# An antibody Fv against a LysR family transcriptional regulator

The starting design was an antibody Fv that met a largely helical, arginine-rich surface of a LysR family transcriptional regulator from Pseudomonadota.

Target sequence: MTLTELRYIVAVAQERHFGRAARRCFVSQPTLSIAIKKLEEELAVSLFDRSSNDIITTEAGERIVAQARKVLKEAELIRHLANEEQNELEGAFKLGLILRLRHTCCRN

Starting design: VH: QVQLVQSGAEVKKPGASVKVSCKASGYDPDIPDIHWVRQAPGQRPEWMGWIDLILFEDKYSQKFQDRVNLTRDTSASTVFMELINLRFEDTAIYYCIRAKDDFPWGQGTLVTVSS VL: EIVLTQSPLSLPVTLGQPASISCRSSQDLVDDDGDVYLNWFQQRPGQSPRRLIYKASNRDSGVPDRFSGSGSGTDFTLRISRVEAEDIGVYYCMQDLQYLLTFGQGTRLEIK

Predicted complex (target, then binder):
Amino acid sequence: MTLTELRYIVAVAQERHFGRAARRCFVSQPTLSIAIKKLEEELAVSLFDRSSNDIITTEAGERIVAQARKVLKEAELIRHLANEEQNELEGAFKLGLILRLRHTCCRN
Amino acid sequence: QVQLVQSGAEVKKPGASVKVSCKASGYDPDIPDIHWVRQAPGQRPEWMGWIDLILFEDKYSQKFQDRVNLTRDTSASTVFMELINLRFEDTAIYYCIRAKDDFPWGQGTLVTVSS
Amino acid sequence: EIVLTQSPLSLPVTLGQPASISCRSSQDLVDDDGDVYLNWFQQRPGQSPRRLIYKASNRDSGVPDRFSGSGSGTDFTLRISRVEAEDIGVYYCMQDLQYLLTFGQGTRLEIK
């Protein structure tokens, strides 16, 4: 189970259309369909009902997609925390470098 | 109906950075993707990148990928475009676009790069 | 990258006369369901672009019926049946088949 697979099922639930979901995820429709089918086999559940013109998320699929959204949000939080550390370090580093350059320039 | 409101015009020196905000109103802030384009004087709009507010993905044009960062504040229904190491040719109007429904554009943010 | 080529780039017209703008795509803009991902935008001087036509032929809400779009595959046309003074501006075709949006060069519509 991968974050990519979780993005795919969230996209299909939102778009209710495999082709639109595939475009939104920047992959081919067959690639997206195969990955979702493998995830359904791994989880031993059907996430989507394909019997009508519109794709319908199953009852189990609704709960799993809701959890997938939470996982994606927590993964994004990890990226934000890493970015906050880098931005704070860059600011302090820049100020420190400016002060060091002033001292170096005066002595050279 | 969705409205996109951008931050005001900015004047910058070469080598500086600019951060343009785009606030969406009238919809659930977790729903759409936002594109960023710019339009230099007399030129066609040029795509810079895209950020997805639900899938938490972003994509960048190869031309801008080393200088553009797209971020979001989901609590405020706001996305940001930051362009670093500004050059004279970065003088343009920057737009955010919601590629859904009636395809609304923000009002545009003029960024002028001059010495 | 999908390239869009517009013709003409400059279009002087007399008020009340028809106008026609062509857009050619470097690749087919139709998806597996038969939807066509070609849009037409109008940009009046000093304003943001406004969408007129989506999916090659559908008018957006509030767009006058003198505007129409046609075409399929790689060749598309925007028509204005009778040009009015408020139609002055630049017209762009745009594709959104891929989320990497690309625009035509623009056609500047001017009154003679």
């Amino acid at each position: 189970m991968t974050l990519t697979e979780l993005r795919y099922i969230v996209a299909v639930a939102q778009e209710r259309h495999f082709g639109r979901a595939a475009r939104r995820c920047f992959v081919s429709q067959p690639t997206l369909s195969i990955a979702i089918k493998k995830l359904e086999e791994e989880l031993a559940v059907s996430l989507f009902d394909r019997s009508s013109n519109d794709i319908i998320t199953t009852e189990a699929g609704e709960r799993i997609v809701a959890q997938a959204r939470k996982v994606l949000k927590e993964a994004e939080l990890i990226r934000h925390l890493a970015n906050e550390e880098q931005n704070e370090l860059e600011g302090a580093f820049k100020l420190g470098l400016i002060l060091r350059l002033r001292h170096t320039c005066c002595r050279n | 109906q969705v409205q996109l409101v951008q931050s005001g015009a900015e004047v910058k020196k070469p080598g500086a950075s600019v951060k343009v905000s785009c606030k969406a109103s009238g919809y659930d802030p977790d729903i759409p993707d936002i594109h960023w384009v710019r339009q230099a004087p007399g030129q066609r709009p040029e795509w810079m990148g895209w950020i997805d507010l639900i899938l938490f993905e972003d994509k960048y044009s190869q031309k801008f990928q080393d200088r553009v960062n797209l971020t979001r504040d989901t609590s405020a229904s706001t996305v940001f475009m930051e362009l670093i190491n500004l050059r004279f040719e970065d003088t343009a109007i920057y737009y955010c676009i919601r590629a859904k429904d009636d395809f609304p554009w923000g009002q545009g943010t003029l960024v002028t790069v001059s010495s | 990258e999908i390239v869009l080529t517009q013709s003409p780039l400059s279009l002087p017209v007399t008020l009340g006369q028809p106008a026609s703008i062509s857009c050619r795509s470097s690749q087919d803009l139709v998806d597996d369901d038969g939807d066509v991902y070609l849009n037409w935008f109008q940009q009046r001087p000093g304003q943001s672009p406004r969408r007129l036509i989506y999916k090659a032929s559908n008018r957006d809400s509030g767009v006058p019926d003198r505007f129409s779009g046609s075409g399929s595959g790689t060749d598309f046309t925007l028509r204005i049946s009778r040009v009015e003074a408020e139609d002055i501006g630049v017209y762009y075709c745009m594709q959104d088949l891929q989320y990497l949006l690309t625009f035509g060069q623009g056609t500047r519509l001017e009154i003679k």

Numbering is sequential along each chain. Binder residues carry a VH or VL prefix, and unprefixed residues belong to the target.

CDR-H2 lay across the target's helices, reaching Arg7, Arg24 and the stretch from Leu72 to Glu76. CDR-L1 made polar contacts with His17 and Arg23, while the loop residue Phe26 touched both CDR-H2 and CDR-L3. All structures and binding outcomes here were computed, and none was measured.

## CDR-H2 and CDR-L3

The first mutant had lysine in place of VH Asp52, which formed a salt bridge with Arg24. This presumably made the binder far inferior to the starting design in predicted binding. No reliable pose emerged, probably because the substitution turned an attractive charge pair into a repulsive one.

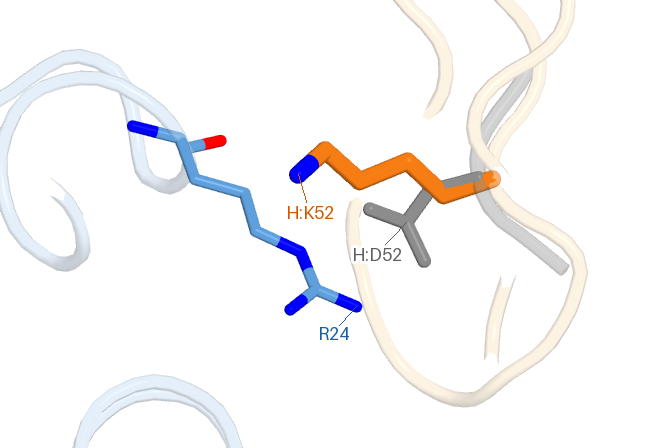
Lysine in place of VH Asp52 near Arg24, overlaid on the earlier pose, with the old side chain gray, the new one orange and target residues blue. These views use one predicted model apiece and draw its polar contacts as dashes; the text counts only contacts that most of the models share.

The next mutant combined tyrosine in place of VH Phe56, which lay against Leu72, Lys73 and Glu76, with isoleucine in place of VL Tyr99, which touched Arg24 and Phe26. Introducing the pair was predicted to raise binding, and this design became the running best. Both new side chains kept the same partners, and VL Leu97 gained packing and a backbone hydrogen bond with Arg23. The light chain may have settled more closely, but neither substitution could be credited alone.

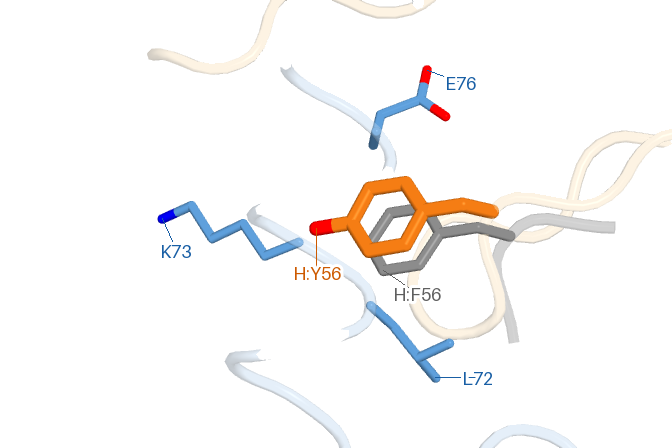
Tyrosine in place of VH Phe56, with Leu72, Lys73 and Glu76.

Asparagine was then put in place of VL Asp96, which had no persistent contact with the target. Against the running best, this was predicted to leave binding essentially unchanged. The asparagine also found no partner, which may explain the tolerance, although a salt bridge between VH Asp30 and Arg69 disappeared.

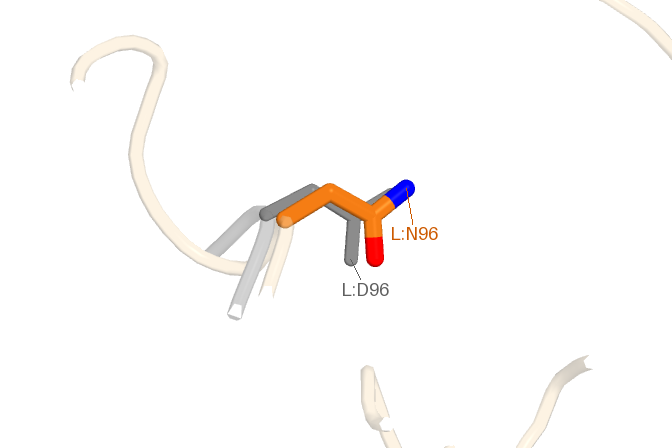
Asparagine in place of VL Asp96, with no target residue near enough to draw.

## CDR-H2, from Phe26 to the helices

Another mutant carried methionine in place of VH Lys59, which rested against Phe26. Modelled binding was about the same. In a shifted pose, methionine touched Phe26, His103, Thr104 and Cys105, and new contacts elsewhere reached Gln14, Arg20 and Phe26. These gains perhaps offset the packing lost by VL Leu97 on Arg23 and VL Ile99 on Arg24.

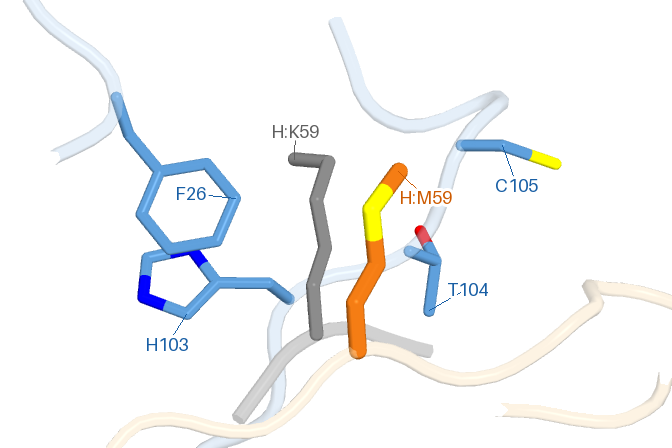
Methionine in place of VH Lys59, with Phe26, His103, Thr104 and Cys105.

Histidine was tried in place of VH Tyr56, the ring covering Leu72, Lys73 and Glu76. Versus the running best, this mutant was expected to bind worse. Histidine kept Leu72 and Glu76 but lost Lys73, and VH Leu55 slipped off Ala11. The smaller, more polar ring probably covered this helix less well.

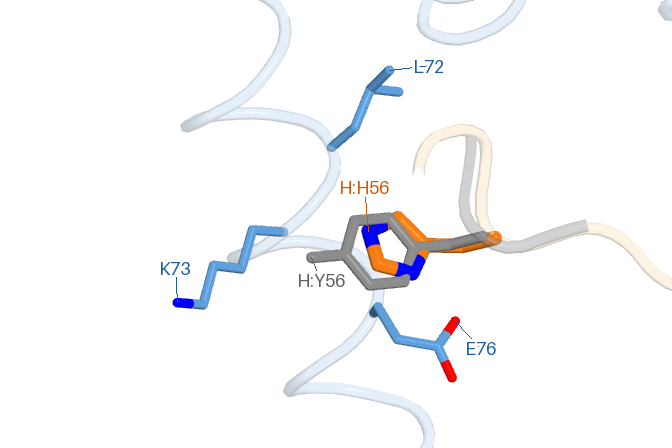
Histidine in place of VH Tyr56, with Leu72, Lys73 and Glu76.

Next came arginine in place of VH Glu57, which lay along Arg7 and formed a salt bridge with it. In predicted binding, the mutant was on par with the running best. Arginine still leaned on Arg7 despite their like charges, suggesting that packing mattered more here than the bridge. New contacts from VL Asp35 and VL Tyr37 to Arg20 may also have compensated, while VH Leu55 lost Ala11.

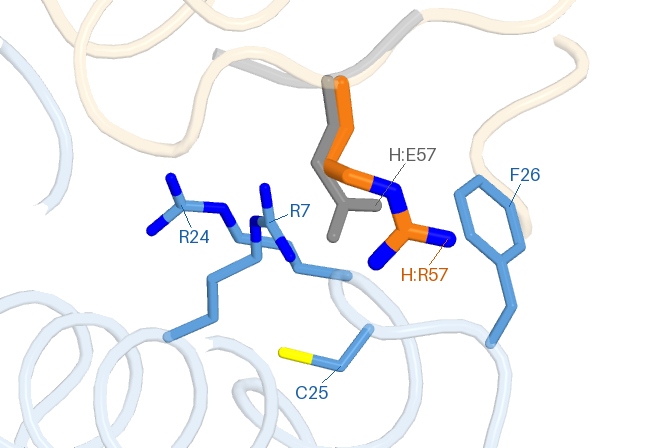
Arginine in place of VH Glu57, with Arg7, Arg24, Cys25 and Phe26.

Glutamine was put in place of VH Leu55, which nestled among Arg7, Val10, Ala11 and Arg24 and hydrogen-bonded to Arg7 through its backbone. Introducing it lowered predicted binding. The hydrogen bond survived, but only Ala11 remained as a packing partner, and the pose moved, bringing new VH contacts with Arg24 and Arg100. A polar amide apparently suited this pocket of small nonpolar residues and arginine stems less well.

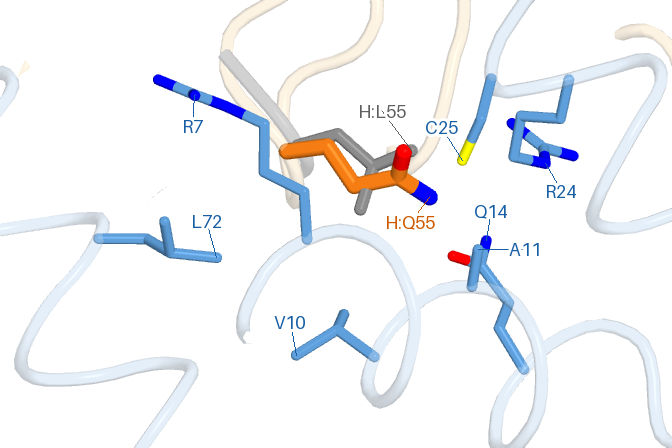
Glutamine in place of VH Leu55, with surrounding residues including Arg7, Val10, Ala11 and Arg24.

## Around Arg20 and Arg69

One mutant had glutamate in place of VL Asp35, which only grazed Arg20. Against the running best, predicted binding was little changed. The longer acid formed a salt bridge with Arg20, while VH Asp30 lost Arg69 and VH Leu55 lost Ala11. The bridge may have been worth little, or been cancelled by those losses.

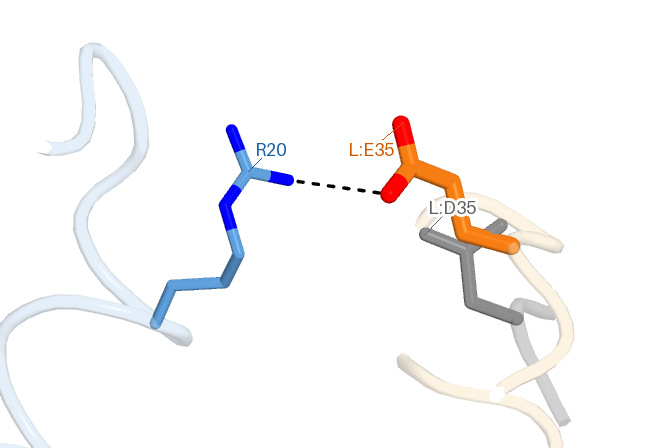
Glutamate in place of VL Asp35, with Arg20.

Aspartate followed in place of VH Ile54, which sat against Gln14 and Arg69. Computed binding stayed about the same. Aspartate hydrogen-bonded to Gln14 and formed a salt bridge with Arg69, so polar bonds seemed to replace nonpolar packing at roughly equal value.

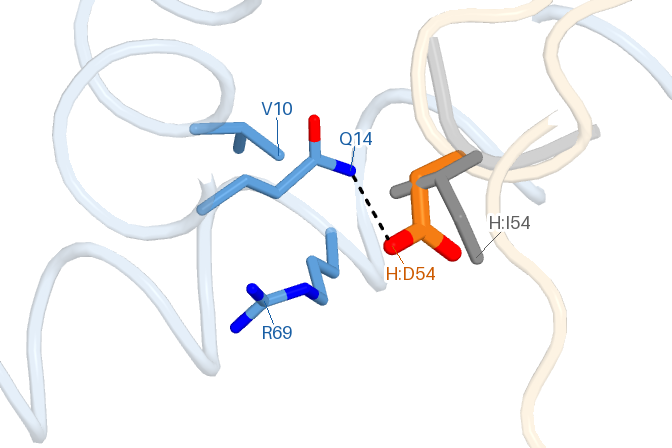
Aspartate in place of VH Ile54, with Val10, Gln14 and Arg69.

Tyrosine was then tested in place of VH Asp30, the salt-bridge partner of Arg69. This mutant was predicted to bind worse than the running best. Tyrosine made no lasting contact with the target. Earlier mutants had lost the same bridge without evident cost, so its loss was at most a partial explanation.

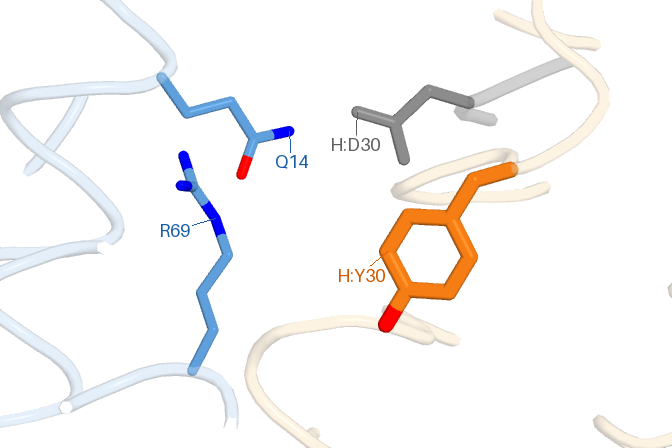
Tyrosine in place of VH Asp30, with Gln14 and Arg69.

## Phe26, the Val10 pocket and Arg23

A further mutant carried glutamate in place of VH Lys59, beside Phe26. In predicted binding, it was inferior to the running best. Glutamate still touched Phe26, but the pose shifted, and VL Leu97 and VL Ile99 lost their packing on Arg23 and Arg24. Methionine had incurred the same losses, so the difference may have been that glutamate won no contacts in return.

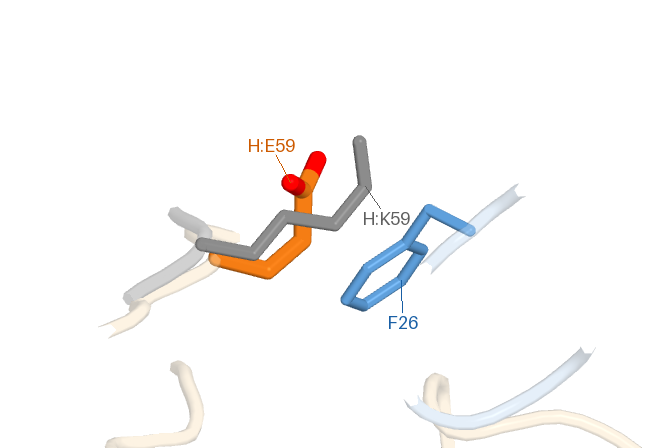
Glutamate in place of VH Lys59, with Phe26.

Tyrosine was put in place of VH Leu55, in the pocket lined by Arg7, Val10, Ala11 and Arg24. Introducing it was predicted to lower binding sharply. The complex could not be placed with confidence, possibly because the ring was too bulky. Together with the glutamine mutant, this suggested a pocket selective for both size and nonpolar character.

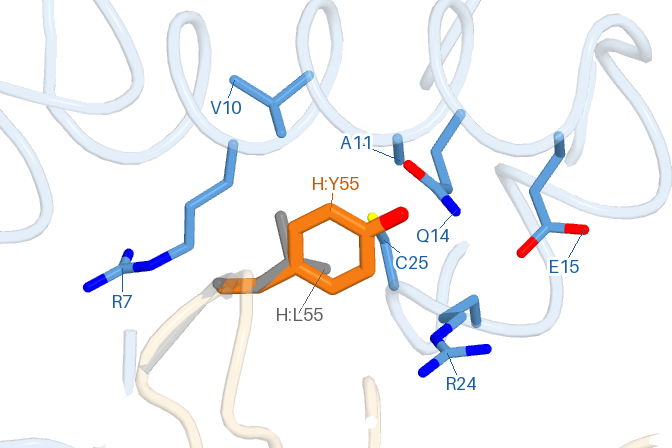
Tyrosine in place of VH Leu55, with surrounding residues including Arg7, Val10, Ala11 and Arg24.

Isoleucine was tried in place of VL Leu97, which touched Arg23 and hydrogen-bonded to it through the backbone. Against the running best, the binder's expected affinity was about unchanged. The hydrogen bond persisted while the packing vanished, implying that the side-chain contact contributed little.

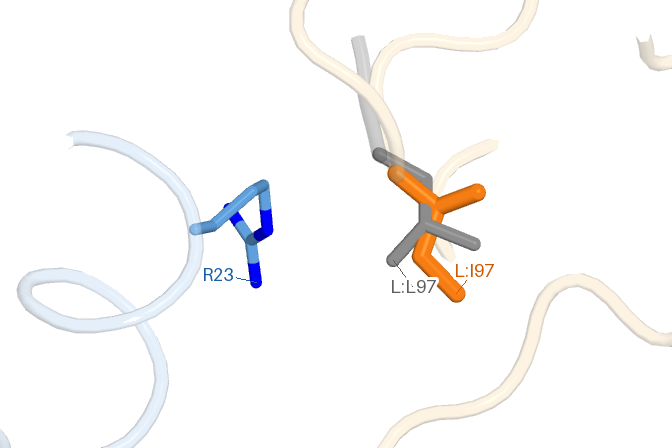
Isoleucine in place of VL Leu97, with Arg23.

## CDR-L1 and the Arg7 helix

Arginine was next put in place of VL Asp35, at the fringe of Arg20. Predicted binding was stronger, and this mutant became the running best. The new arginine lay near the like-charged Arg20, which could not itself explain the gain, but VL Asp33 now formed a salt bridge with Arg20. Removing a competing acid, which the glutamate mutant had retained, may have freed Arg20 for a better partner.

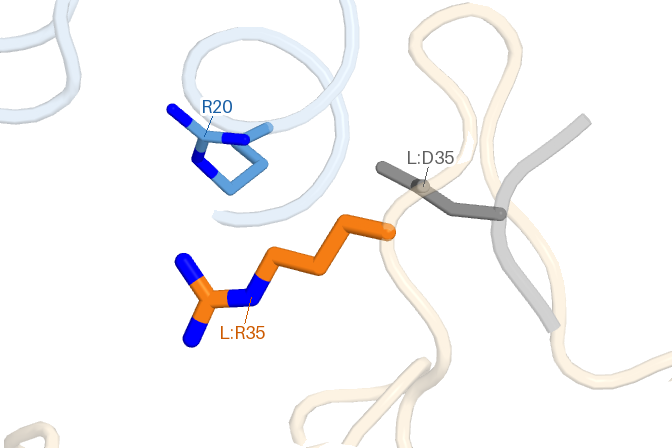
Arginine in place of VL Asp35, with Arg20.

Glutamate was then tested in place of VL Asp31, which formed a salt bridge with Arg23. Versus the running best, it was predicted to bind about equally well. It kept the bridge and also touched His17, while VH Ile54 picked up contact with Gln14. Either length of acid apparently served Arg23.

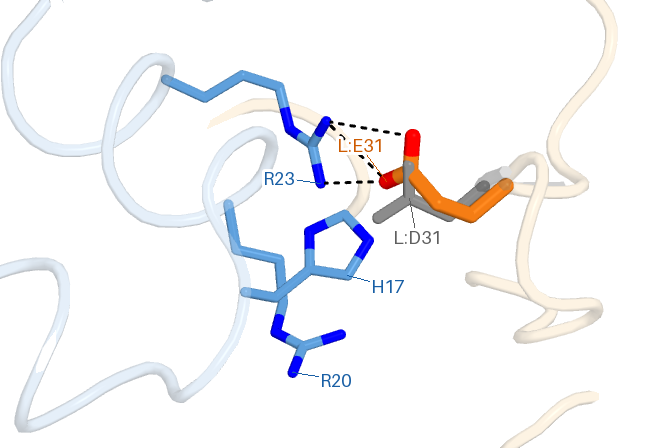
Glutamate in place of VL Asp31, with His17, Arg20 and Arg23.

Another mutant had leucine in place of VH Glu57, which lay along Arg7 and paired with its charge. In predicted binding, it was far superior to the running best and took its place. Leucine gave up the salt bridge but fitted against both Arg7 and Cys25, and VH Asp33 gained a bridge to Arg24. Since glutamate and arginine had performed alike, the site probably rewarded nonpolar packing more than either charge.

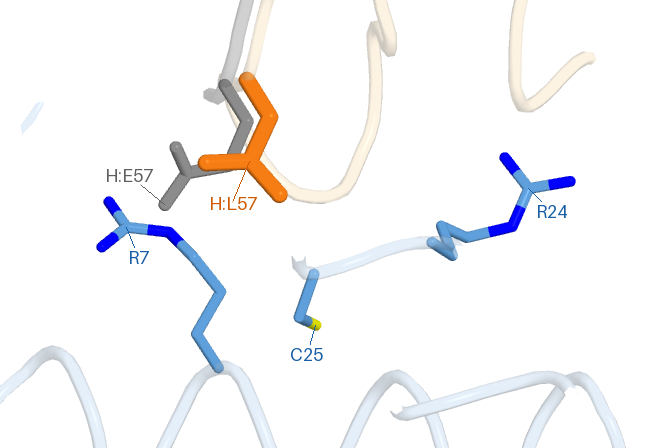
Leucine in place of VH Glu57, with Arg7, Arg24 and Cys25.

## The interface as a whole

The best design overall carried VH Tyr56, VH Leu57, VL Arg35 and VL Ile99. It had a confidently modelled interface and was predicted to bind far better than the starting design.

Final design: VH: QVQLVQSGAEVKKPGASVKVSCKASGYDPDIPDIHWVRQAPGQRPEWMGWIDLILYLDKYSQKFQDRVNLTRDTSASTVFMELINLRFEDTAIYYCIRAKDDFPWGQGTLVTVSS VL: EIVLTQSPLSLPVTLGQPASISCRSSQDLVDDDGRVYLNWFQQRPGQSPRRLIYKASNRDSGVPDRFSGSGSGTDFTLRISRVEAEDIGVYYCMQDLQILLTFGQGTRLEIK

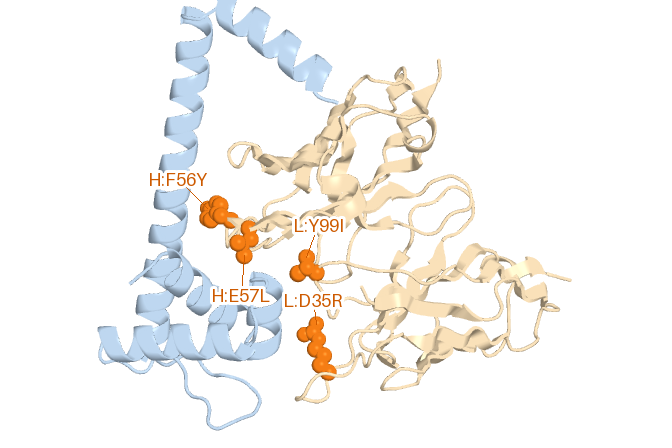
The final complex, with the target pale blue, the binder pale orange and side chains that differ from the start as orange spheres.

The predictions favored a nonpolar core in CDR-H2: leucine at VH 55 in the Val10 and Ala11 pocket, a large aromatic ring at VH 56 across Leu72, Lys73 and Glu76, and leucine at VH 57 against Arg7 and Cys25. VH Trp50, VH Lys59 and VL Ile99 enclosed Phe26. Around this core, acids met the target's arginines, with VH Asp52 and VH Asp33 at Arg24, VL Asp31 at Arg23 and VL Asp33 at Arg20. VH 54 and VL 96 tolerated the changes of charge tried, and VL 97 accepted either leucine or isoleucine.

The predictions disfavored lysine at VH 52, glutamine or tyrosine at VH 55, histidine at VH 56, glutamate at VH 59 and tyrosine at VH 30. Nor did they favor an acid beside every arginine: VH 57 did better with leucine, and VL 35 with arginine.